# Fitting a nanobody to ribosomal protein uL23

The surface this nanobody covers on archaeal large ribosomal subunit protein uL23 spans several strands, nearby loops and the start of a helix. It mixes hydrophobic side chains with lysines and other polar groups.

Target sequence: MEPYEVLLYSLMTEKAVGMASSENKLTFAVSKIANKEEIATAVEKAYKVKVKGVVTQRTFKGLKKAIVKLDPQFSAEEIASRIGAF

Starting nanobody: QVQLVESGGGLVQPGGSLRLSCAASGFTFSKYDMYWVRQAPGKGPEWLSHMNPSGSSAKYTDSVKGRFTISRDNAKNTLYLQMNSLKPDDTAVYYCVAVGQEDYDPLYWGQGTQVTVSS

The predicted pose of the binder on its target:
């Protein structure tokens, strides 16, 4: 799947912003049919990073929340600042 | 059990106004980031607005900026969307979305309320 088919929105909640700086994590609303491997690949392709881990949770309405931890050599906070979502 | 129940939708003429409400229960509403999202037939979801837990920060997508106002009343566990200067392109089902604090919490969605703008 192409990154734009997997990553639907970058969530910039207070928790997500905090995790970007403190835990090196990005938070997305993702396609319900995307698995953790597809999510990791999409983030790596979209932002030119290495992903260390992915946690997902399904919603009742078919979107998922994905929390993506980046390899320490990359900064989630810097990437989040460039995305411009809310 | 988490519930989000939207209301206030309906049929309105172009240029009109509606106020949507989203009643929340089953979680500590005052600790959650809230979004309004709409979906028109045959289109993907459009993320319209975000409000932080305290209500001190509100953000809007360009298509609704200046026309829509998000607000919340944490004492009443209710999120609002004031929609002014409505256009036919605003026709959609409107959902409120709560984003959970824990890594394992899902996105919580309401059932939606239909807004139809037509003459």
């Amino acid at each position: 799947m192409e990154p734009y088919e997997v990553l639907l929105y970058s969530l910039m909640t207070e928790k997500a912003v905090g995790m970007a700086s403190s835990e090196n994590k990005l938070t997305f609303a993702v396609s319900k049919i995307a698995n953790k491997e597809e999510i990791a690949t999409a983030v790596e392709k979209a932002y030119k990073v290495k992903v260390k881990g992915v946690v997902t949770q399904r919603t009742f309405k078919g979107l998922k929340k994905a929390i993506v931890k980046l390899d320490p050599q990359f900064s989630a906070e810097e990437i989040a600042s460039r995305i411009g979502a809310f | 059990q988490v519930q989000l129940v939207e209301s206030g939708g309906g049929l309105v003429q172009p240029g009109g106004s509606l106020r949507l409400s989203c009643a929340a229960s089953g979680f500590t509403f005052s600790k959650y980031d809230m979004y309004w999202v709409r979906q028109a037939p045959g289109k993907g979801p459009e993320w319209l607005s975000h409000m932080n837990p305290s209500g001190s920060s509100a953000k809007y997508t360009d298509s609704v900026k200046g026309r829509f106002t998000i607000s919340r009343d944490n004492a009443k566990n209710t999120l609002y969307l004031q929609m002014n200067s409505l256009k036919p392109d605003d026709t959609a089902v409107y959902y409120c979305v709560a984003v959970g604090q824990e890594d394992y919490d899902p996105l919580y969605w309401g059932q939606g309320t239909q807004v139809t703008v037509s003459s």

Every structure and outcome here is a computer prediction, with nothing measured at the bench. Each mutant is compared with the parent, the best design so far. Numbering is sequential along each chain rather than by an antibody scheme, and residues belong to the nanobody unless marked as the target's.

## D33->N and P53->I

Problem: D33 in CDR1 rests against target T13 and hydrogen-bonds to the backbone of target E14, a residue that P53 in CDR2 also touches. Are these mutations predicted to harm or help the complex?

Solution: They harm it greatly, leaving no reliable binding arrangement. Losing either the aspartate or the rigid proline may unsettle the fit.

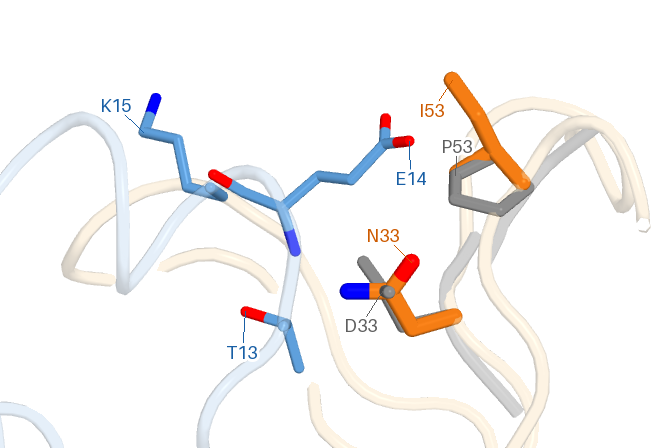
D33->N and P53->I are overlaid on the parent's pose near target T13, E14 and K15, with old side chains gray, new ones orange and target residues blue. The close-ups each come from a single predicted structure, whose polar contacts are dashed; some don't hold up in repeat predictions, and the text doesn't count them.

## K59->G and Y104->P

Problem: K59 in CDR2 lies against target F86, while Y104 in CDR3 grazes target Q57. Does this pair improve predicted binding?

Solution: No, it makes it far worse, and the nanobody's placement becomes uncertain. Glycine removes a packing side chain and proline constrains the backbone, so either could be responsible.

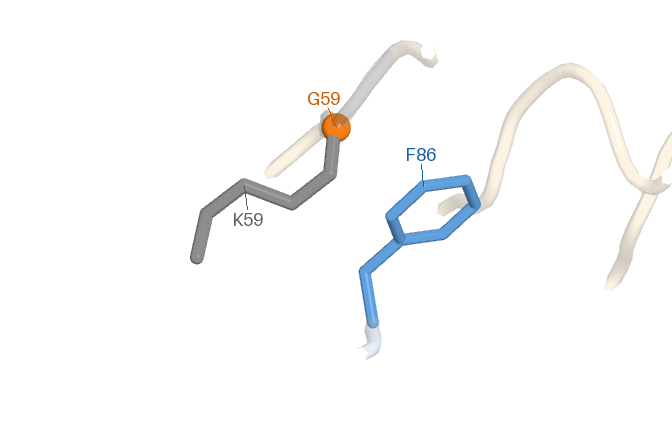
K59->G is overlaid on the parent's pose beside target F86.

## D33->E and Y104->D

Problem: D33 meets target T13 and E14, and Y104 brushes target Q57. Hypothetically, would these acidic replacements make binding worse or better?

Solution: Much worse in the prediction, with no convincing complex. Glutamate may be too long for the hydrogen bond at 33, though the added charge at 104 could also matter.

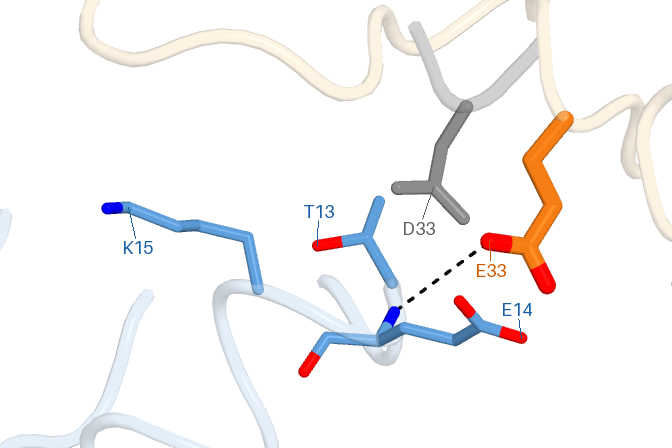
D33->E is shown with target T13, E14 and K15.

## P53->N

Problem: P53 sits against target E14. Is asparagine here expected to be harmful or helpful?

Solution: Very harmful, and no dependable pose emerges. This lone mutation suggests that the proline ring matters, through packing or by shaping CDR2.

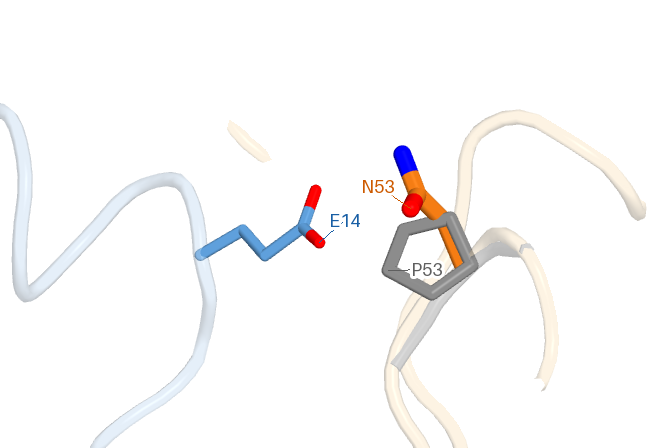
P53->N is superimposed on the parent's pose beside target E14.

## V99->L

Problem: V99 in CDR3 contacts target T13. Does leucine improve modelled binding?

Solution: No, it worsens it sharply, and the docking is unresolved. Both side chains are hydrophobic, so size or shape is the likely problem.

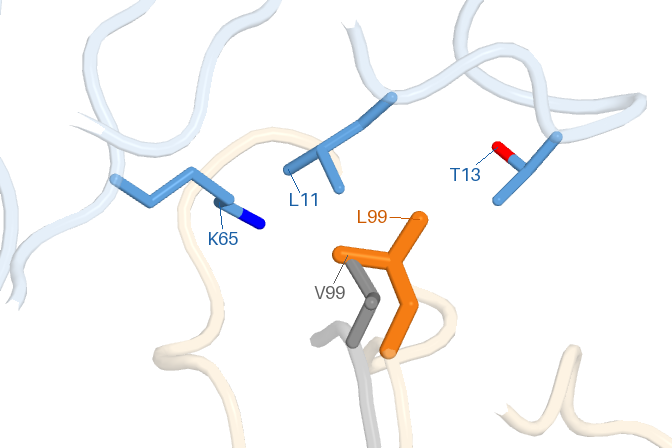
V99->L appears among target L11, T13 and K65.

## D105->Y

Problem: D105 in CDR3 hydrogen-bonds through its backbone to target K65. Would tyrosine make predicted binding worse or better?

Solution: Far worse, with no trustworthy placement. A bulky, neutral ring may suit this lysine's surroundings less well than an acid does.

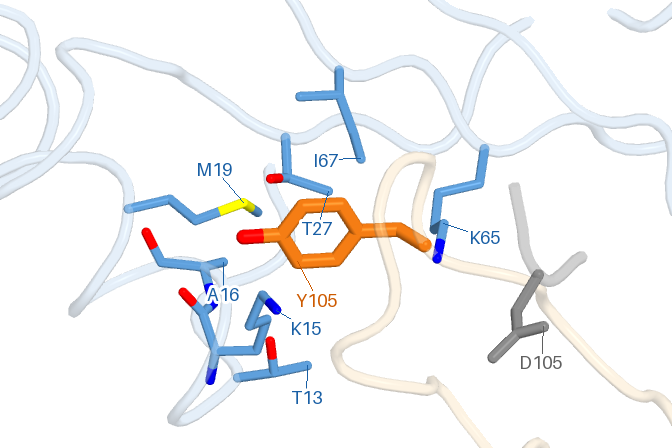
D105->Y is overlaid on the parent's pose near target T13, K15, M19, K65 and I67.

## D33->N and Y35->F

Problem: D33 engages target T13 and E14. Nearby Y35 nestles against target L11, T13 and F86 and hydrogen-bonds to the backbone of target M12 and F86. Is this pair harmful or helpful to the modelled complex?

Solution: Severely harmful, leaving the pose in doubt. Phenylalanine lacks tyrosine's hydrogen-bonding hydroxyl, but its effect cannot be separated from that of D33->N.

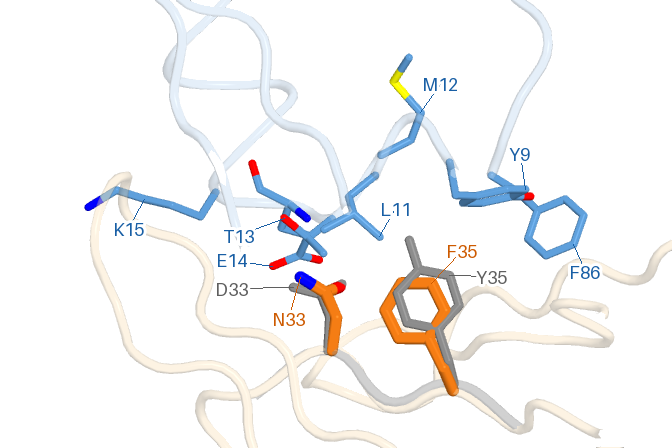
Y35->F and D33->N are laid over the parent's pose near target L11, M12, T13, E14 and F86.

## G100->E and P106->N

Problem: In CDR3, the G100 backbone hydrogen-bonds to target K65, and P106 leans on target Q57. Do these mutations improve predicted binding?

Solution: No, it becomes much worse, with no clear docking. Glycine and proline have unusual backbone preferences, so replacing either may reshape the loop.

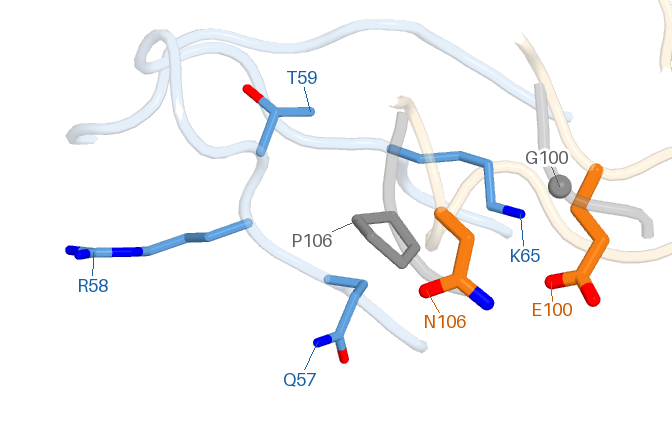
P106->N and G100->E are overlaid on the parent's pose near target Q57, R58, T59 and K65.

## D103->F and Y104->H

Problem: D103 in CDR3 forms a salt bridge with target K25 and touches target I67, while Y104 skims target Q57. Would this pair make modelled binding worse or better?

Solution: Much worse, and the new contacts cannot be trusted. Phenylalanine may be too bulky at 103, although histidine could contribute.

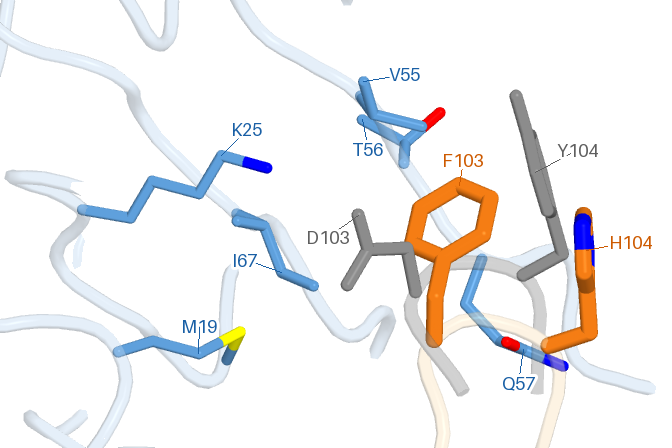
D103->F and Y104->H are shown with target K25, V55, Q57 and I67.

## E102->S and Y104->N

Problem: E102 in CDR3 makes a backbone hydrogen bond to target K65, and Y104 only just reaches target Q57. Are these mutations predicted to be harmful or helpful?

Solution: Neither; they are roughly neutral, so the parent stays. S102 keeps the backbone bond and N104 the faint contact, suggesting that neither original side chain is essential. V2 and Y108 now meet target F60, perhaps offsetting the loss of D103's salt bridge to target K25.

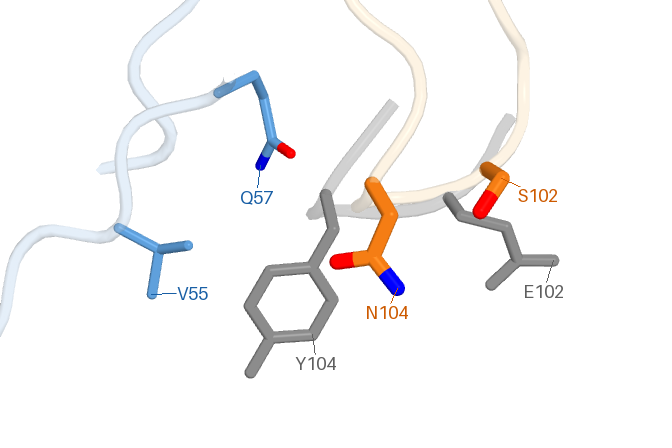
E102->S and Y104->N appear with target V55 and Q57.

## E102->W and D103->M

Problem: The E102 backbone bonds to target K65, while D103 contacts target K25 and I67. Do hydrophobic replacements improve computed binding?

Solution: No, it is far worse, and no credible complex forms. Trading acids for bulk probably suits this lysine-rich surface poorly.

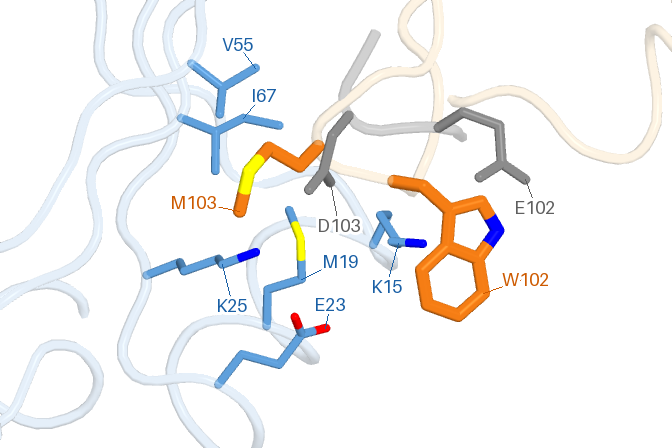
D103->M and E102->W are superimposed on the parent's pose near target K15, M19, K25 and I67.

## H50->K and D103->V

Problem: H50 in CDR2 presses against target F86, and D103 pairs with target K25 beside target I67. Hypothetically, would these mutations make binding worse or better?

Solution: Far worse, as predicted here, with the placement unsettled. A charge beside the target's phenylalanine or a branched hydrophobe beside its lysine could each be costly.

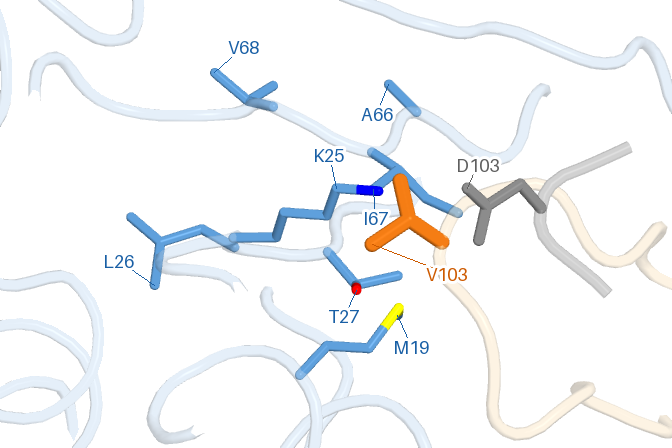
D103->V is overlaid on the parent's pose near target M19, K25, T27 and I67.

## N52->S and D103->E

Problem: N52 in CDR2 touches and hydrogen-bonds to target E14, while D103 meets target K25 and I67. Is this pair harmful or helpful to the predicted complex?

Solution: Helpful, and both mutations enter the parent. E103 keeps its predecessor's contacts, reaches target V55 and makes a backbone hydrogen bond to target Q57. S52 hardly meets target E14, and framework W109 gains contact with target G62. The longer acid plausibly fits better, but neither mutation is tested alone.

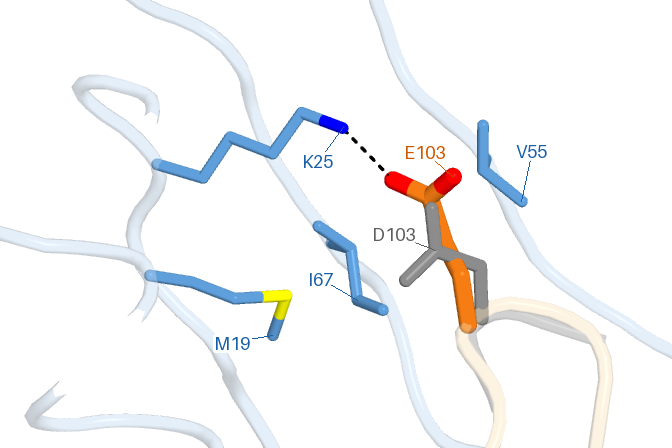
D103->E is shown among target M19, K25, V55 and I67.

## H50->I

Problem: H50 lies against target F86 in the new parent too. Does isoleucine improve predicted binding?

Solution: No, it makes it much worse in this parent, with no reliable pose. The contacts do not explain why, since isoleucine can ordinarily pack against an aromatic ring.

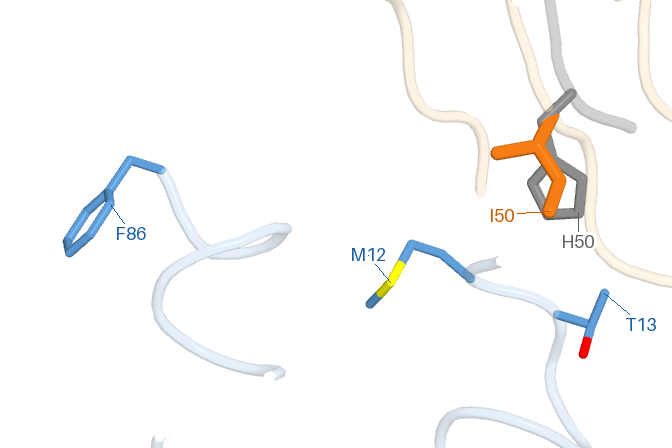
H50->I appears with target M12, T13 and F86.

## D105->E

Problem: The D105 backbone hydrogen-bonds to target K65. Would a longer acid make modelled binding worse or better?

Solution: Better, so E105 is carried forward. The backbone bond persists, and Q101 now rests on target K15. The extra length may let CDR3 settle differently while keeping a negative charge near the target's lysines.

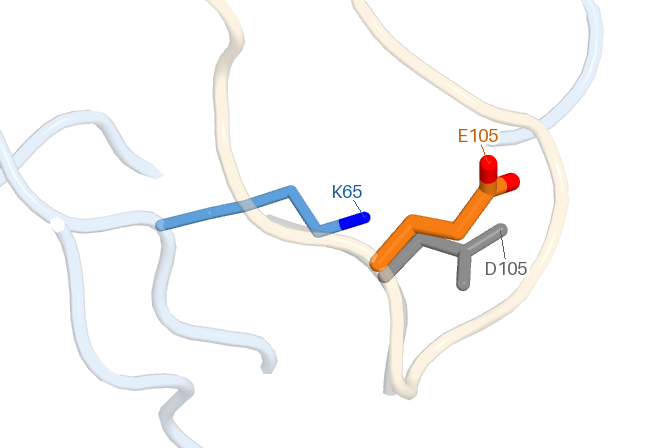
D105->E is shown beside target K65.

## Q101->N

Problem: Q101 in CDR3 lies against target K15. Is a shorter amide expected to harm or help the complex?

Solution: Neither, and the parent keeps Q101. N101 only grazes target K15, while G100 regains a backbone bond to target K65 and L107 picks up target K64. These shifts may roughly cancel.

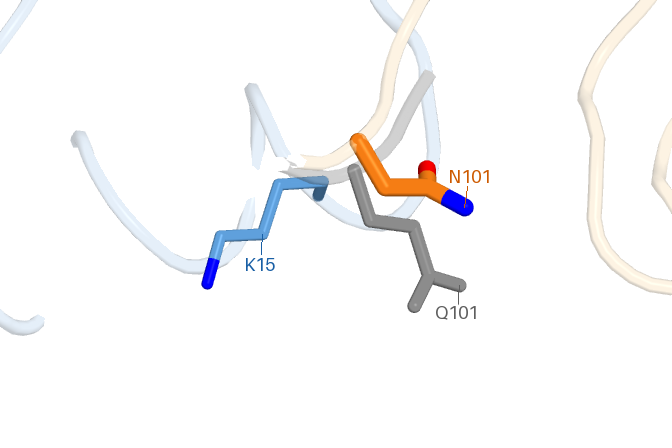
Q101->N is shown beside target K15.

## D33->H and V99->T

Problem: D33 and V99 both touch target T13, and D33 bonds to the backbone of target E14. Does this pair improve computed binding?

Solution: No, it becomes far worse, and the docking is uncertain. Histidine may not reproduce aspartate's hydrogen bond, or threonine may be too polar for valine's place.

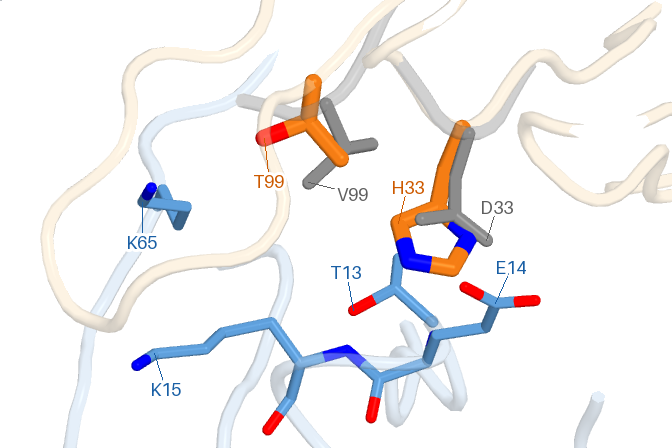
D33->H and V99->T are laid over the parent's pose near target T13, E14, K15 and K65.

## D33->M and L107->E

Problem: D33 contacts target T13 and E14, while L107 in CDR3 tucks against target A29, L63 and K65. Would these mutations make predicted binding worse or better?

Solution: Much worse, with no convincing arrangement. Methionine is a poor hydrogen-bond partner and glutamate brings charge to a largely hydrophobic patch, so either may be at fault.

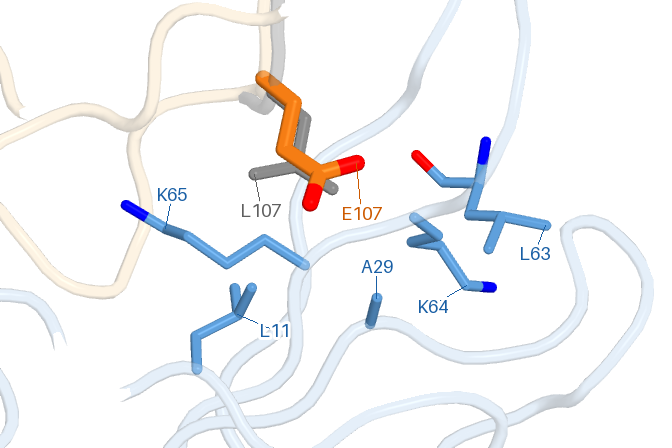
L107->E is overlaid on the parent's pose among target L11, A29, L63, K64 and K65.

## K31->D and H50->I

Problem: K31 in CDR1 has no consistent contact with the target, and H50 touches target F86. Is this pair harmful or helpful to the modelled complex?

Solution: Helpful, and both mutations are kept. D31 makes no lasting contact either, while I50 sits against target F86. Y35 packs against target T13 and V99 against target L11, both gains over the parent. However, W109 loses target K61, and D33 comes close to the like charge of target E14.

H50->I alone is strongly disfavored in an earlier parent, so its effect appears to depend on context. D31, the inherited E105 or both could make the difference, and the contacts do not reveal which.

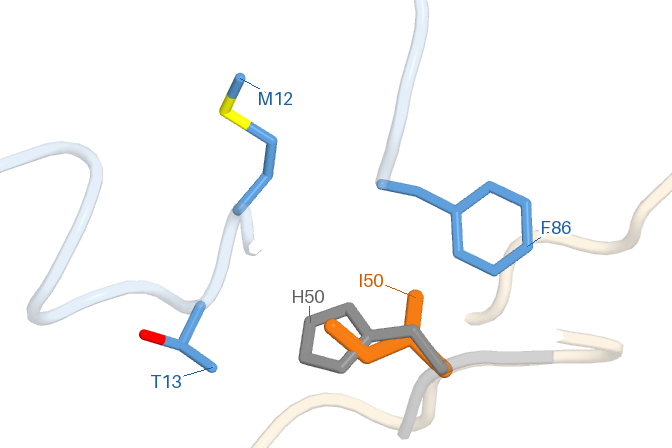
H50->I is drawn with target M12, T13 and F86.

## What the predictions favor

The best design overall carries K31->D, H50->I, N52->S, D103->E and D105->E. It is predicted to bind far better than the starting nanobody, with a confidently modelled interface.

Final sequence: QVQLVESGGGLVQPGGSLRLSCAASGFTFSDYDMYWVRQAPGKGPEWLSIMSPSGSSAKYTDSVKGRFTISRDNAKNTLYLQMNSLKPDDTAVYYCVAVGQEEYEPLYWGQGTQVTVSS

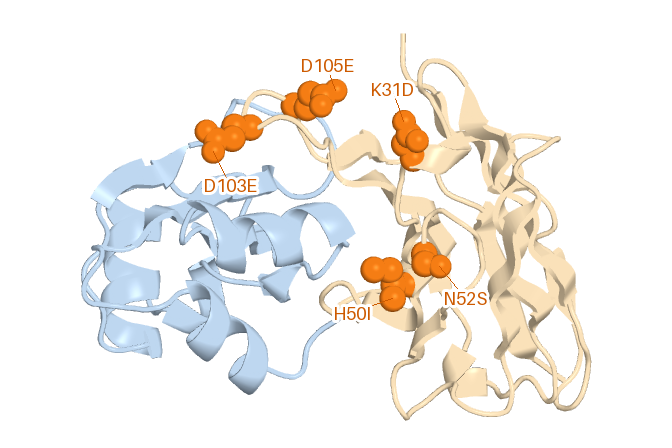
The whole final complex shows the target in pale blue and the nanobody in pale orange, with side chains that differ from the start as orange spheres.

Around target L11 through E14 and target F86, the predictions favor a short acid at 33, tyrosine at 35, proline at 53 and a compact valine at 99. Only the last two preferences rest on single mutations. I50, K59 and T61 gather around target F86, although isoleucine at 50 is favored only alongside other mutations. Hydrophobic side chains cover the adjoining surface: framework W47 meets target Y9, L11 and A29, while L107 and W109 meet target L63.

Toward the target's lysines, the predictions favor glutamates at 103 and 105, with E103 pairing with target K25 and the CDR3 backbone at 100, 102 and 105 bonding to target K65. Positions 101, 102 and 104 tolerate some smaller polar residues. The predictions argue against hydrophobic or aromatic replacements at 103 and 105 and, on the evidence of paired mutations only, against replacing D33, putting a charge at 107 or altering the glycine and proline pattern of CDR3.